The target is a ketopantoate reductase C-terminal domain-containing protein from Pseudomonas.

Target sequence: MTQDIAGSQRHPPSNFAKTPIDEMGLPPHLLNELQVQLDKIHTDATHEMLVHDLIYAKGLLRGLEVGKVLPTSQCLNLLELIENAYVNRDAQLRHGTV

Starting nanobody, numbered sequentially along the chain: QVQLVESGGGLVQAGGSLRLSCAASGFTSRHYQMWWYRQAPGKEREWVAAIFSVTGSTWYADSVKGRFTISRDNAKNTVYLQMNSLKPEDTAVYYCNVIVPRSVTDTENYWGQGTQVTVSA

Co-folded model of the target and the binder:
Amino acid sequence: MTQDIAGSQRHPPSNFAKTPIDEMGLPPHLLNELQVQLDKIHTDATHEMLVHDLIYAKGLLRGLEVGKVLPTSQCLNLLELIENAYVNRDAQLRHGTV
Amino acid sequence: QVQLVESGGGLVQAGGSLRLSCAASGFTSRHYQMWWYRQAPGKEREWVAAIFSVTGSTWYADSVKGRFTISRDNAKNTVYLQMNSLKPEDTAVYYCNVIVPRSVTDTENYWGQGTQVTVSA
């Protein structure tokens, strides 16, 4: 079930891409829901909670994709944001800096 | 046909620097992750650095933080690993790995052939 990425200190993103969720042009109700999911991932206290919340968020995105609520390219942008948040939080938990 | 070609490996003295390149061809997605792995003789392959294409976020293993920098050139579909302050324990075959999501749940995974890095004392 779990996807373990080797723990590391967070490094700032490169200069080439910055895609905050509020700049993606989402309908407000989807923005609110996706922000809630990102907030959960950013604050999860255990790896088990983090994996659960990652899987939930990906399921939500898959539903939006299959239902054609958002185009696939936008769902993939959101997927990267969610996976990025997961990797960052997982690193924090592994280093004990929560 | 996706092909990954690593280059830039070689022999270098401890404290020296090398820059590895991973040039991807036959691949045109804007959504990808590029990873560097390494494998020393008699050891398991280990993750070294990663870059995510949309956010540009970068990640490093503890053993290389502050010494290695991953970067990319989107125009050339090429990812680089700048390796500074090299140590003998960095000696390994370095592999490029590209992950290409085609949907939220469907991904493609590609590996290069590897490039040897040897750091002498």

No binding was measured, and every structure and outcome here is a computed prediction.

## Variant 1: S57F/T105I

Is S57F/T105I favourable for binding? It is predicted to be unfavourable, so the starting design remains the reference, the best design so far. In that design, S57 in CDR2 hydrogen-bonds to target N84, and T105 in CDR3 rests against target R62. Both replacements are nonpolar, but the variant cannot be placed reliably, leaving their contacts unknown.

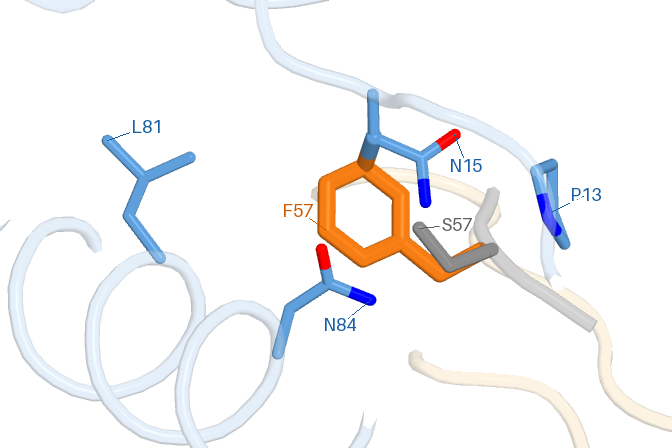
S57F near target L81 and N84, with the old side chain gray, the new one orange and target residues blue. These views use one predicted model apiece and draw its polar contacts as dashes; the discussion ignores those that don't recur across predictions.

## Variant 2: V54R/S57T

Which way does binding move with V54R/S57T? Sharply downward, in the prediction. V54 in CDR2 lies against target E80 and hydrogen-bonds to it through the backbone. Arginine could in principle pair with that glutamate, and threonine keeps a hydroxyl at 57, but no dependable pose emerges to show either interaction.

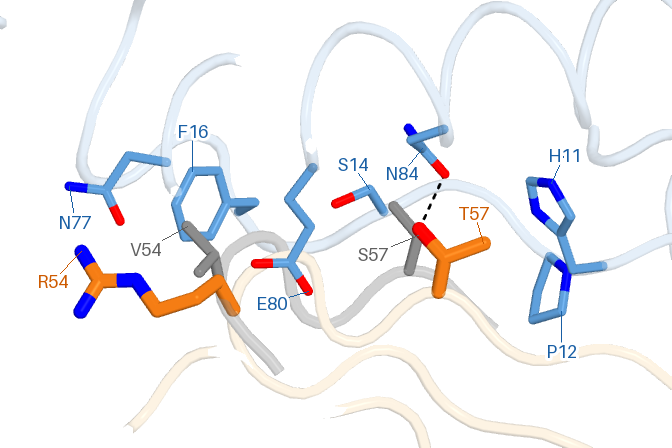
V54R/S57T near target N77, E80 and N84.

## Variant 3: S57F

Will the target be bound less tightly after S57F alone? Yes, weaker binding is predicted, and the pose is uncertain. Phenylalanine cannot make serine's hydrogen bond to target N84, and in these surroundings the ring apparently offers too little in return.

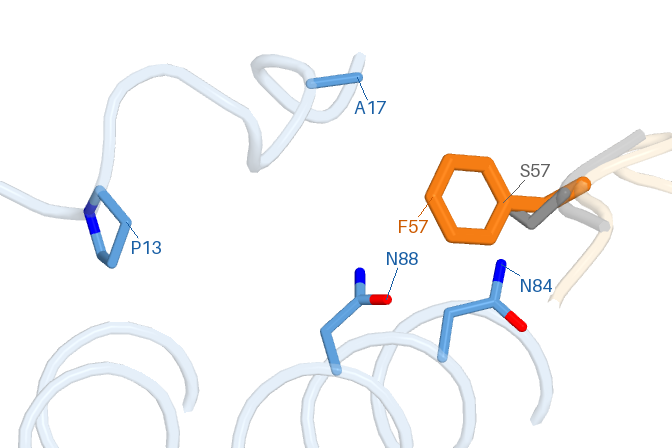
S57F near target N84 and N88.

## Variant 4: Y32Q/T55V/E108D

How does Y32Q/T55V/E108D affect recognition of the target? Predicted recognition suffers, with no trustworthy pose. Y32 in CDR1 only grazes target E80, and E108 in CDR3 has no lasting contact, whereas T55 in CDR2 hydrogen-bonds to target E80 and N84. Valine gives up the hydroxyl without adding reach, a plausible cost, though the other mutations may contribute.

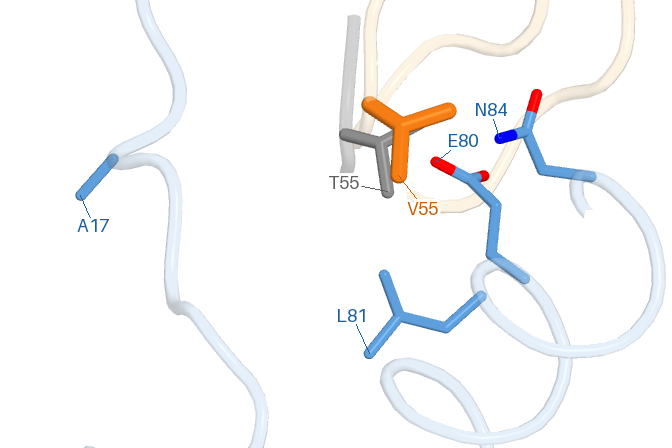
T55V near target E80, L81 and N84.

## Variant 5: S57L/V104L/T105V

How does S57L/V104L/T105V compare with the reference? It is expected to bind far worse. V104 in CDR3 sits against target L61, R62 and E65, with a backbone hydrogen bond to E65. Leucine adds bulk there, while positions 57 and 105 lose their hydroxyls. The variant's placement is too uncertain to single out a cause.

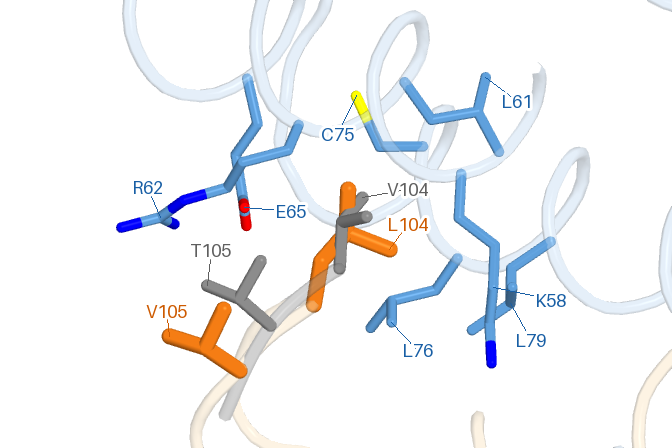
V104L/T105V near target L61, R62 and E65.

## Variant 6: V104P

Does V104P weaken binding? Yes, the predicted loss is large, and no convincing pose remains. Proline stiffens the backbone and lacks an amide hydrogen. It may disturb the backbone bond to target E65, which this particular design could depend on.

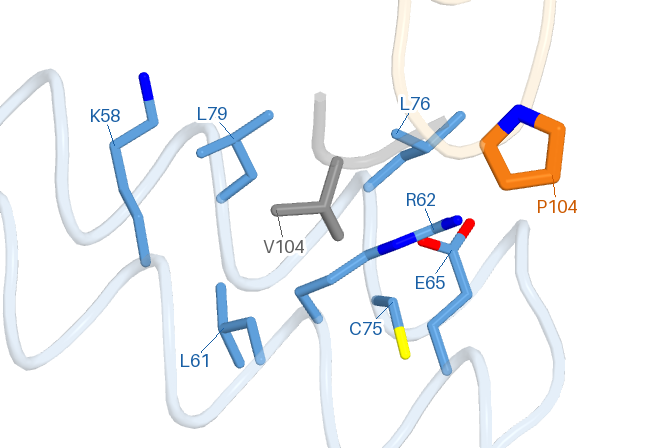
V104P, laid onto the earlier design's pose, near target L61, R62 and E65.

## Variant 7: T55F/S57F/T105I

Does T55F/S57F/T105I help or hinder binding? It is predicted to help greatly, and this variant becomes the reference. F55 gives up threonine's side-chain hydrogen bonds but keeps the backbone bond to target E80, and it spreads across target P20, N77, E80 and L81. F57 lies alongside, against target E80, L81 and N84. I105 still meets target R62, and as the pose shifts, binder P101 reaches target L76.

Only T55F separates this variant from the first, so it makes the difference in this combination. The neighbouring rings probably work together to cover the nonpolar surface around target P20 and L81.

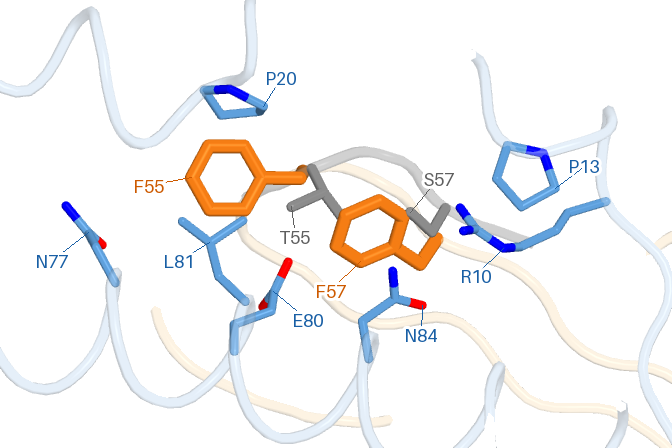
T55F/S57F near target P20, N77, E80, L81 and N84.

## Variant 8: W59L

In which direction does W59L take binding? Upward, according to the prediction, and the mutation is carried forward. W59 in CDR2 lies against N84, V87 and N88 on a target helix, while leucine touches only V87. The pose adjusts, bringing binder W35 onto target V87 and binder V54 onto target N77. The smaller side chain may let its neighbours settle closer.

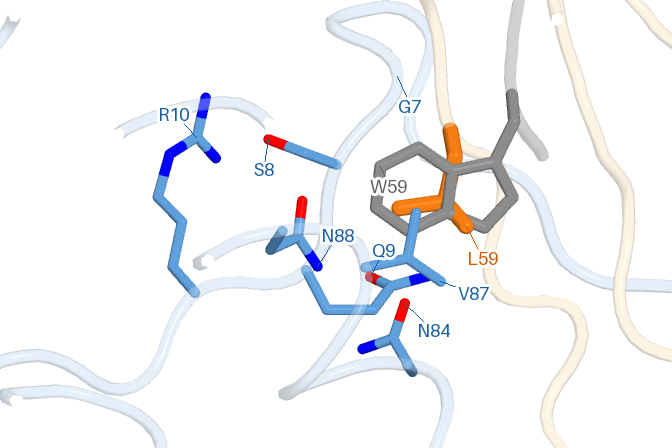
W59L near target N84, V87 and N88.

## Variant 9: S103R

Is the target held less tightly after S103R? Yes, much less tightly in the model. S103 in CDR3 brushes target R62, E65, T72 and L76. The variant adopts a different pose, where arginine merely skims target I55. A long, positive side chain may be hard to accommodate beside target R62.

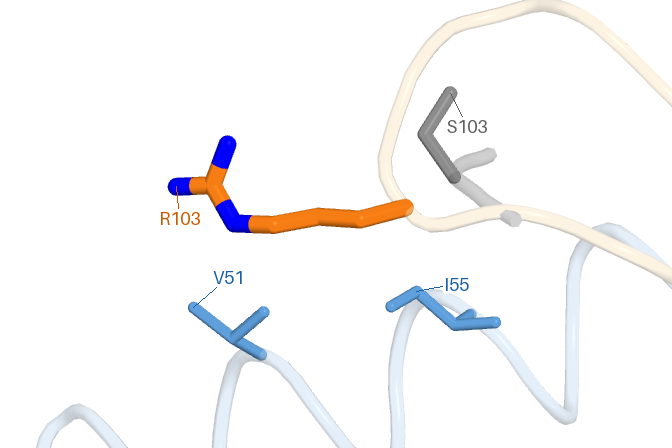
S103R near target V51 and I55, with the old binder laid onto the new pose.

## Variant 10: G56R/V104P

What does G56R/V104P do to recognition? It is predicted to suffer badly. G56, between the two new CDR2 rings, lightly touches target E80, but R56 finds no stable partner. The binder docks differently: P104 leaves valine's site around target L61, R62 and E65 for target L54 and I55, with a backbone bond to target K58. Losing glycine's flexibility could distort CDR2, but either mutation may be responsible.

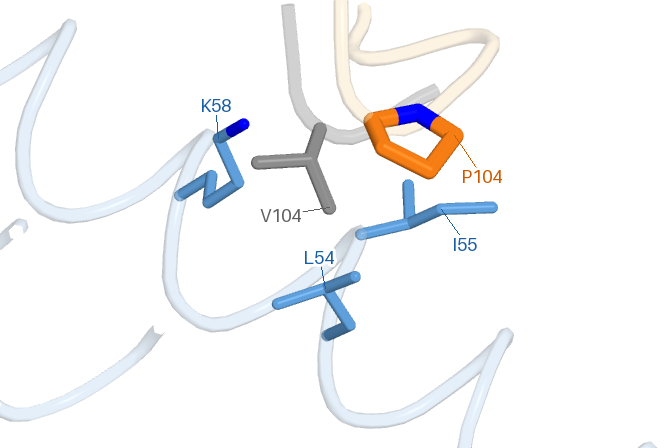
V104P near target L54, I55 and K58, with the old binder laid onto the new pose.

## Variant 11: F52N/F57V/V104I

Where does F52N/F57V/V104I stand against the reference? Its predicted binding is worse. In CDR2, N52 gains a hydrogen bond to target N84 but loses phenylalanine's contact with target E83, and V57 retains only target N84. I104 loses target K58 while reaching C75 and L79. The pose shifts, undoing binder S53's backbone bond to target E80 and the recently gained W35 and V54 contacts. Removing the rings plausibly outweighs any gain in CDR3.

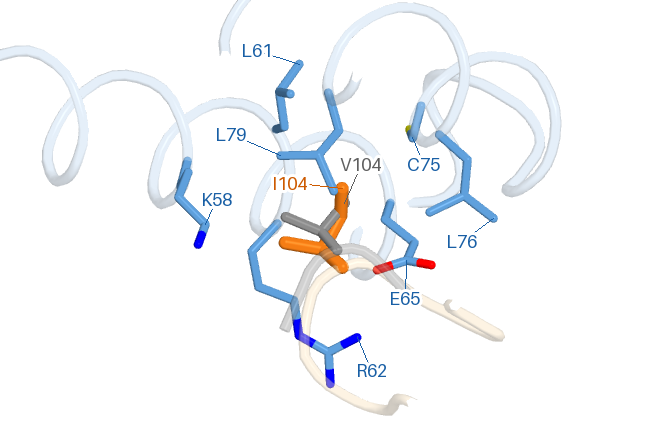
V104I near target L61, R62, E65, C75 and L79.

## Variant 12: L59F

Does L59F weaken binding? No, predicted binding looks about the same, and the reference keeps leucine. Phenylalanine touches target N84 as well as V87, but binder W35 loses its contact with target V87. The gain and loss may roughly cancel.

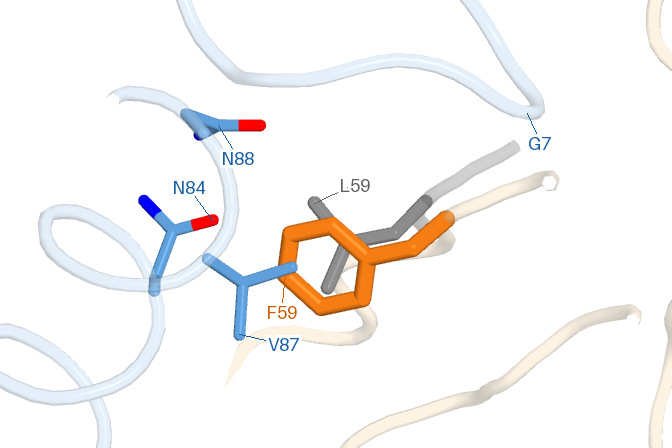
L59F near target N84, V87 and N88.

## Variant 13: I105R

Is I105R favourable or unfavourable? Strongly unfavourable, by prediction. Isoleucine rests on target R62, whose side chain has a nonpolar stem and a positive tip. R105 makes no steady contact, and the binder takes another pose. Repulsion between the arginines is a reasonable explanation.

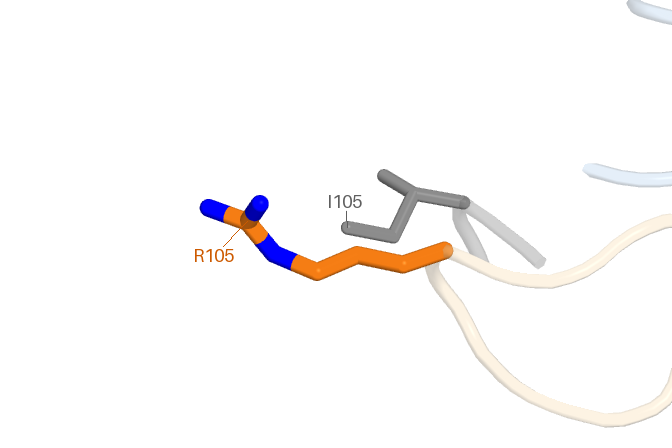
I105R, with the old binder laid onto the new pose and no target residue close enough to draw.

## Variant 14: S53T/I105V

Which way does S53T/I105V move binding? Computed binding falls steeply. S53 in CDR2 makes a backbone hydrogen bond to target E80, and I105 leans on target R62. The variant docks differently, and neither replacement stays in touch with the target. The contacts do not explain why adding one methyl group and removing another costs so much.

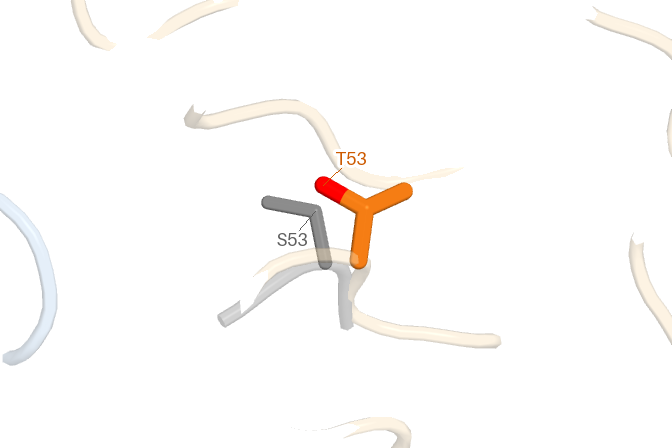
S53T, with the old binder laid onto the new pose and no target residue within drawing range.

## Variant 15: I99R/V104P

Will binding be looser after I99R/V104P? No, it is predicted to be tighter, and this becomes the reference. Position 99 in CDR3 has no persistent target contact before or after. P104 stays against target L61, R62 and E65, though it loses target K58 and the backbone bond to E65. Meanwhile, binder P101 gains target L79, and binder I105 gains target K58.

The loop may be settling into a better shape, making that backbone bond dispensable. Proline fared badly in both earlier settings, so its effect seems to depend on context. Since I99R is never tried alone, neither mutation can take sole credit.

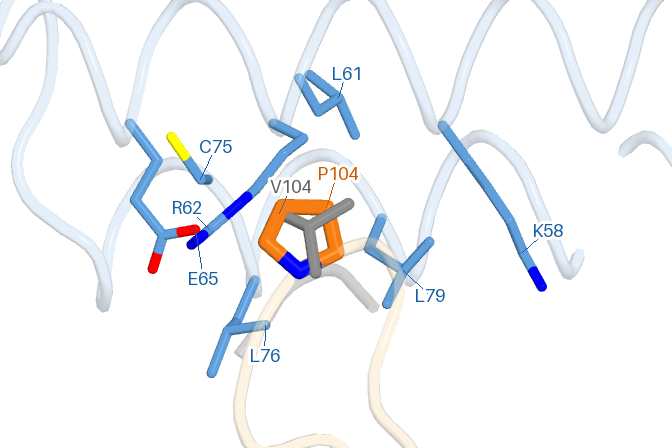
V104P near target K58, L61, R62, E65 and L79.

## Variant 16: F52M/F57W/P104A

How is recognition affected by F52M/F57W/P104A? It declines severely in the prediction. M52 keeps target E80 and N84 but loses E83. The larger W57 trades target E80 for P20, and A104 trades target E65 for K58. A poorer CDR2 fit or a more flexible CDR3 could each contribute, and this variant cannot separate them.

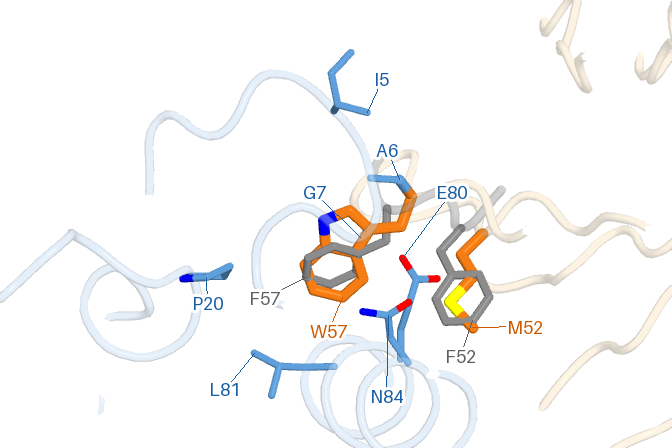
F52M/F57W near target P20, E80, L81 and N84.

## Variant 17: F55Y

How does F55Y measure up to the reference? It is expected to bind comparably, and phenylalanine stays. Tyrosine covers the same target residues, P20, N77, E80 and L81, and keeps the backbone bond to E80. Its hydroxyl adds no hydrogen bond, suggesting that the ring is what matters.

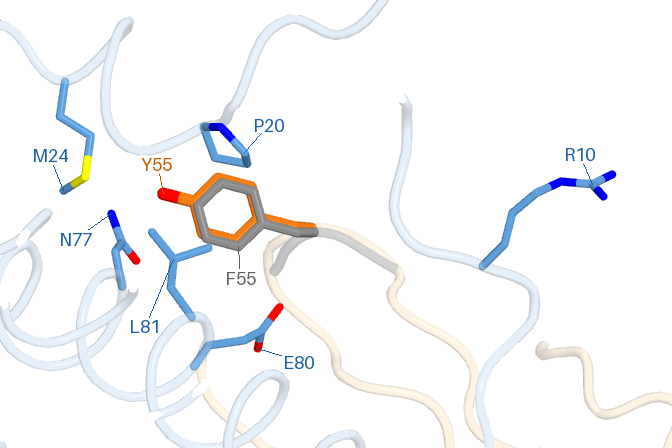
F55Y near target P20, N77, E80 and L81.

## Variant 18: S103R

Does S103R weaken binding in the current reference? Yes, binding is predicted to weaken, and the reference stands. Serine only lightly touches target R62, E65, L76 and L79. Arginine presses against target R62, bringing like charges together, which supports repulsion as a reason for both losses with this mutation.

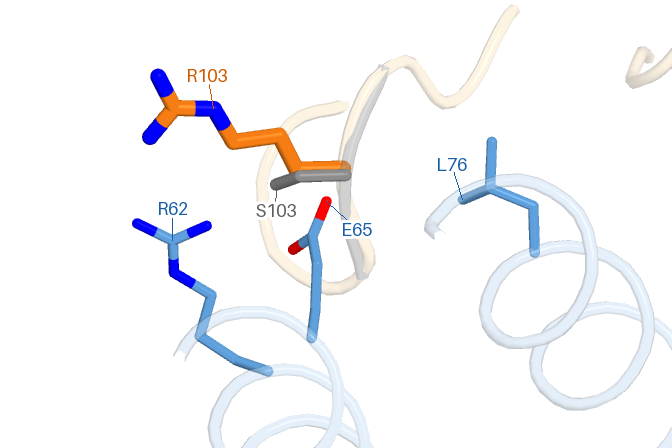
S103R near target R62, E65 and L76.

## What the predictions favor

The best design carries T55F/S57F/W59L/I99R/V104P/T105I. It is predicted to bind far better than the starting nanobody, with a confidently modelled interface.

Final sequence: QVQLVESGGGLVQAGGSLRLSCAASGFTSRHYQMWWYRQAPGKEREWVAAIFSVFGFTLYADSVKGRFTISRDNAKNTVYLQMNSLKPEDTAVYYCNVRVPRSPIDTENYWGQGTQVTVSA

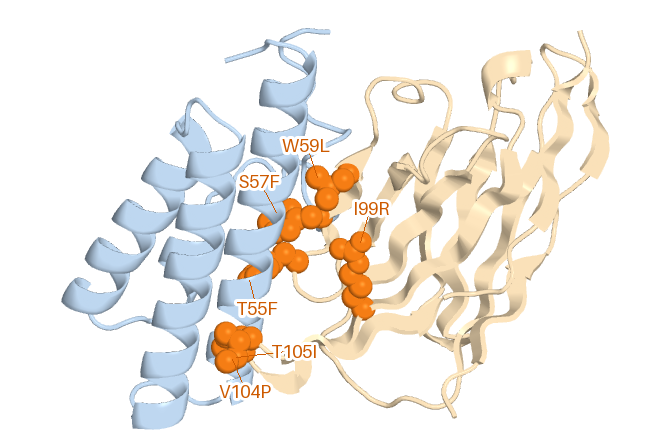
The final complex, with the target pale blue, the binder pale orange and side chains that differ from the start as orange spheres.

The predictions favor an aromatic CDR2 against the target's helical surface around E80, L81 and N84. Position 55 takes phenylalanine or tyrosine, reaching target P20. Phenylalanine suits 57 when 55 is also aromatic, and variants replacing F52 or F57 fare worse. The backbone at 53 to 55 hydrogen-bonds to target E80, while leucine or phenylalanine at 59 does better than tryptophan beside target V87.

In CDR3, the predictions favor compact nonpolar residues against target K58, L61, R62 and E65: isoleucine at 105, and at 104 valine or, together with R99, proline. Binder H31, Q33 and D62 supply hydrogen bonds to target N77, E83 and H95, respectively, though none is tested by mutation.

The clearest thing to avoid is arginine at 103 or 105, close to target R62. Changes to S53, V54 or G56 also warrant caution, although each appears only alongside another mutation.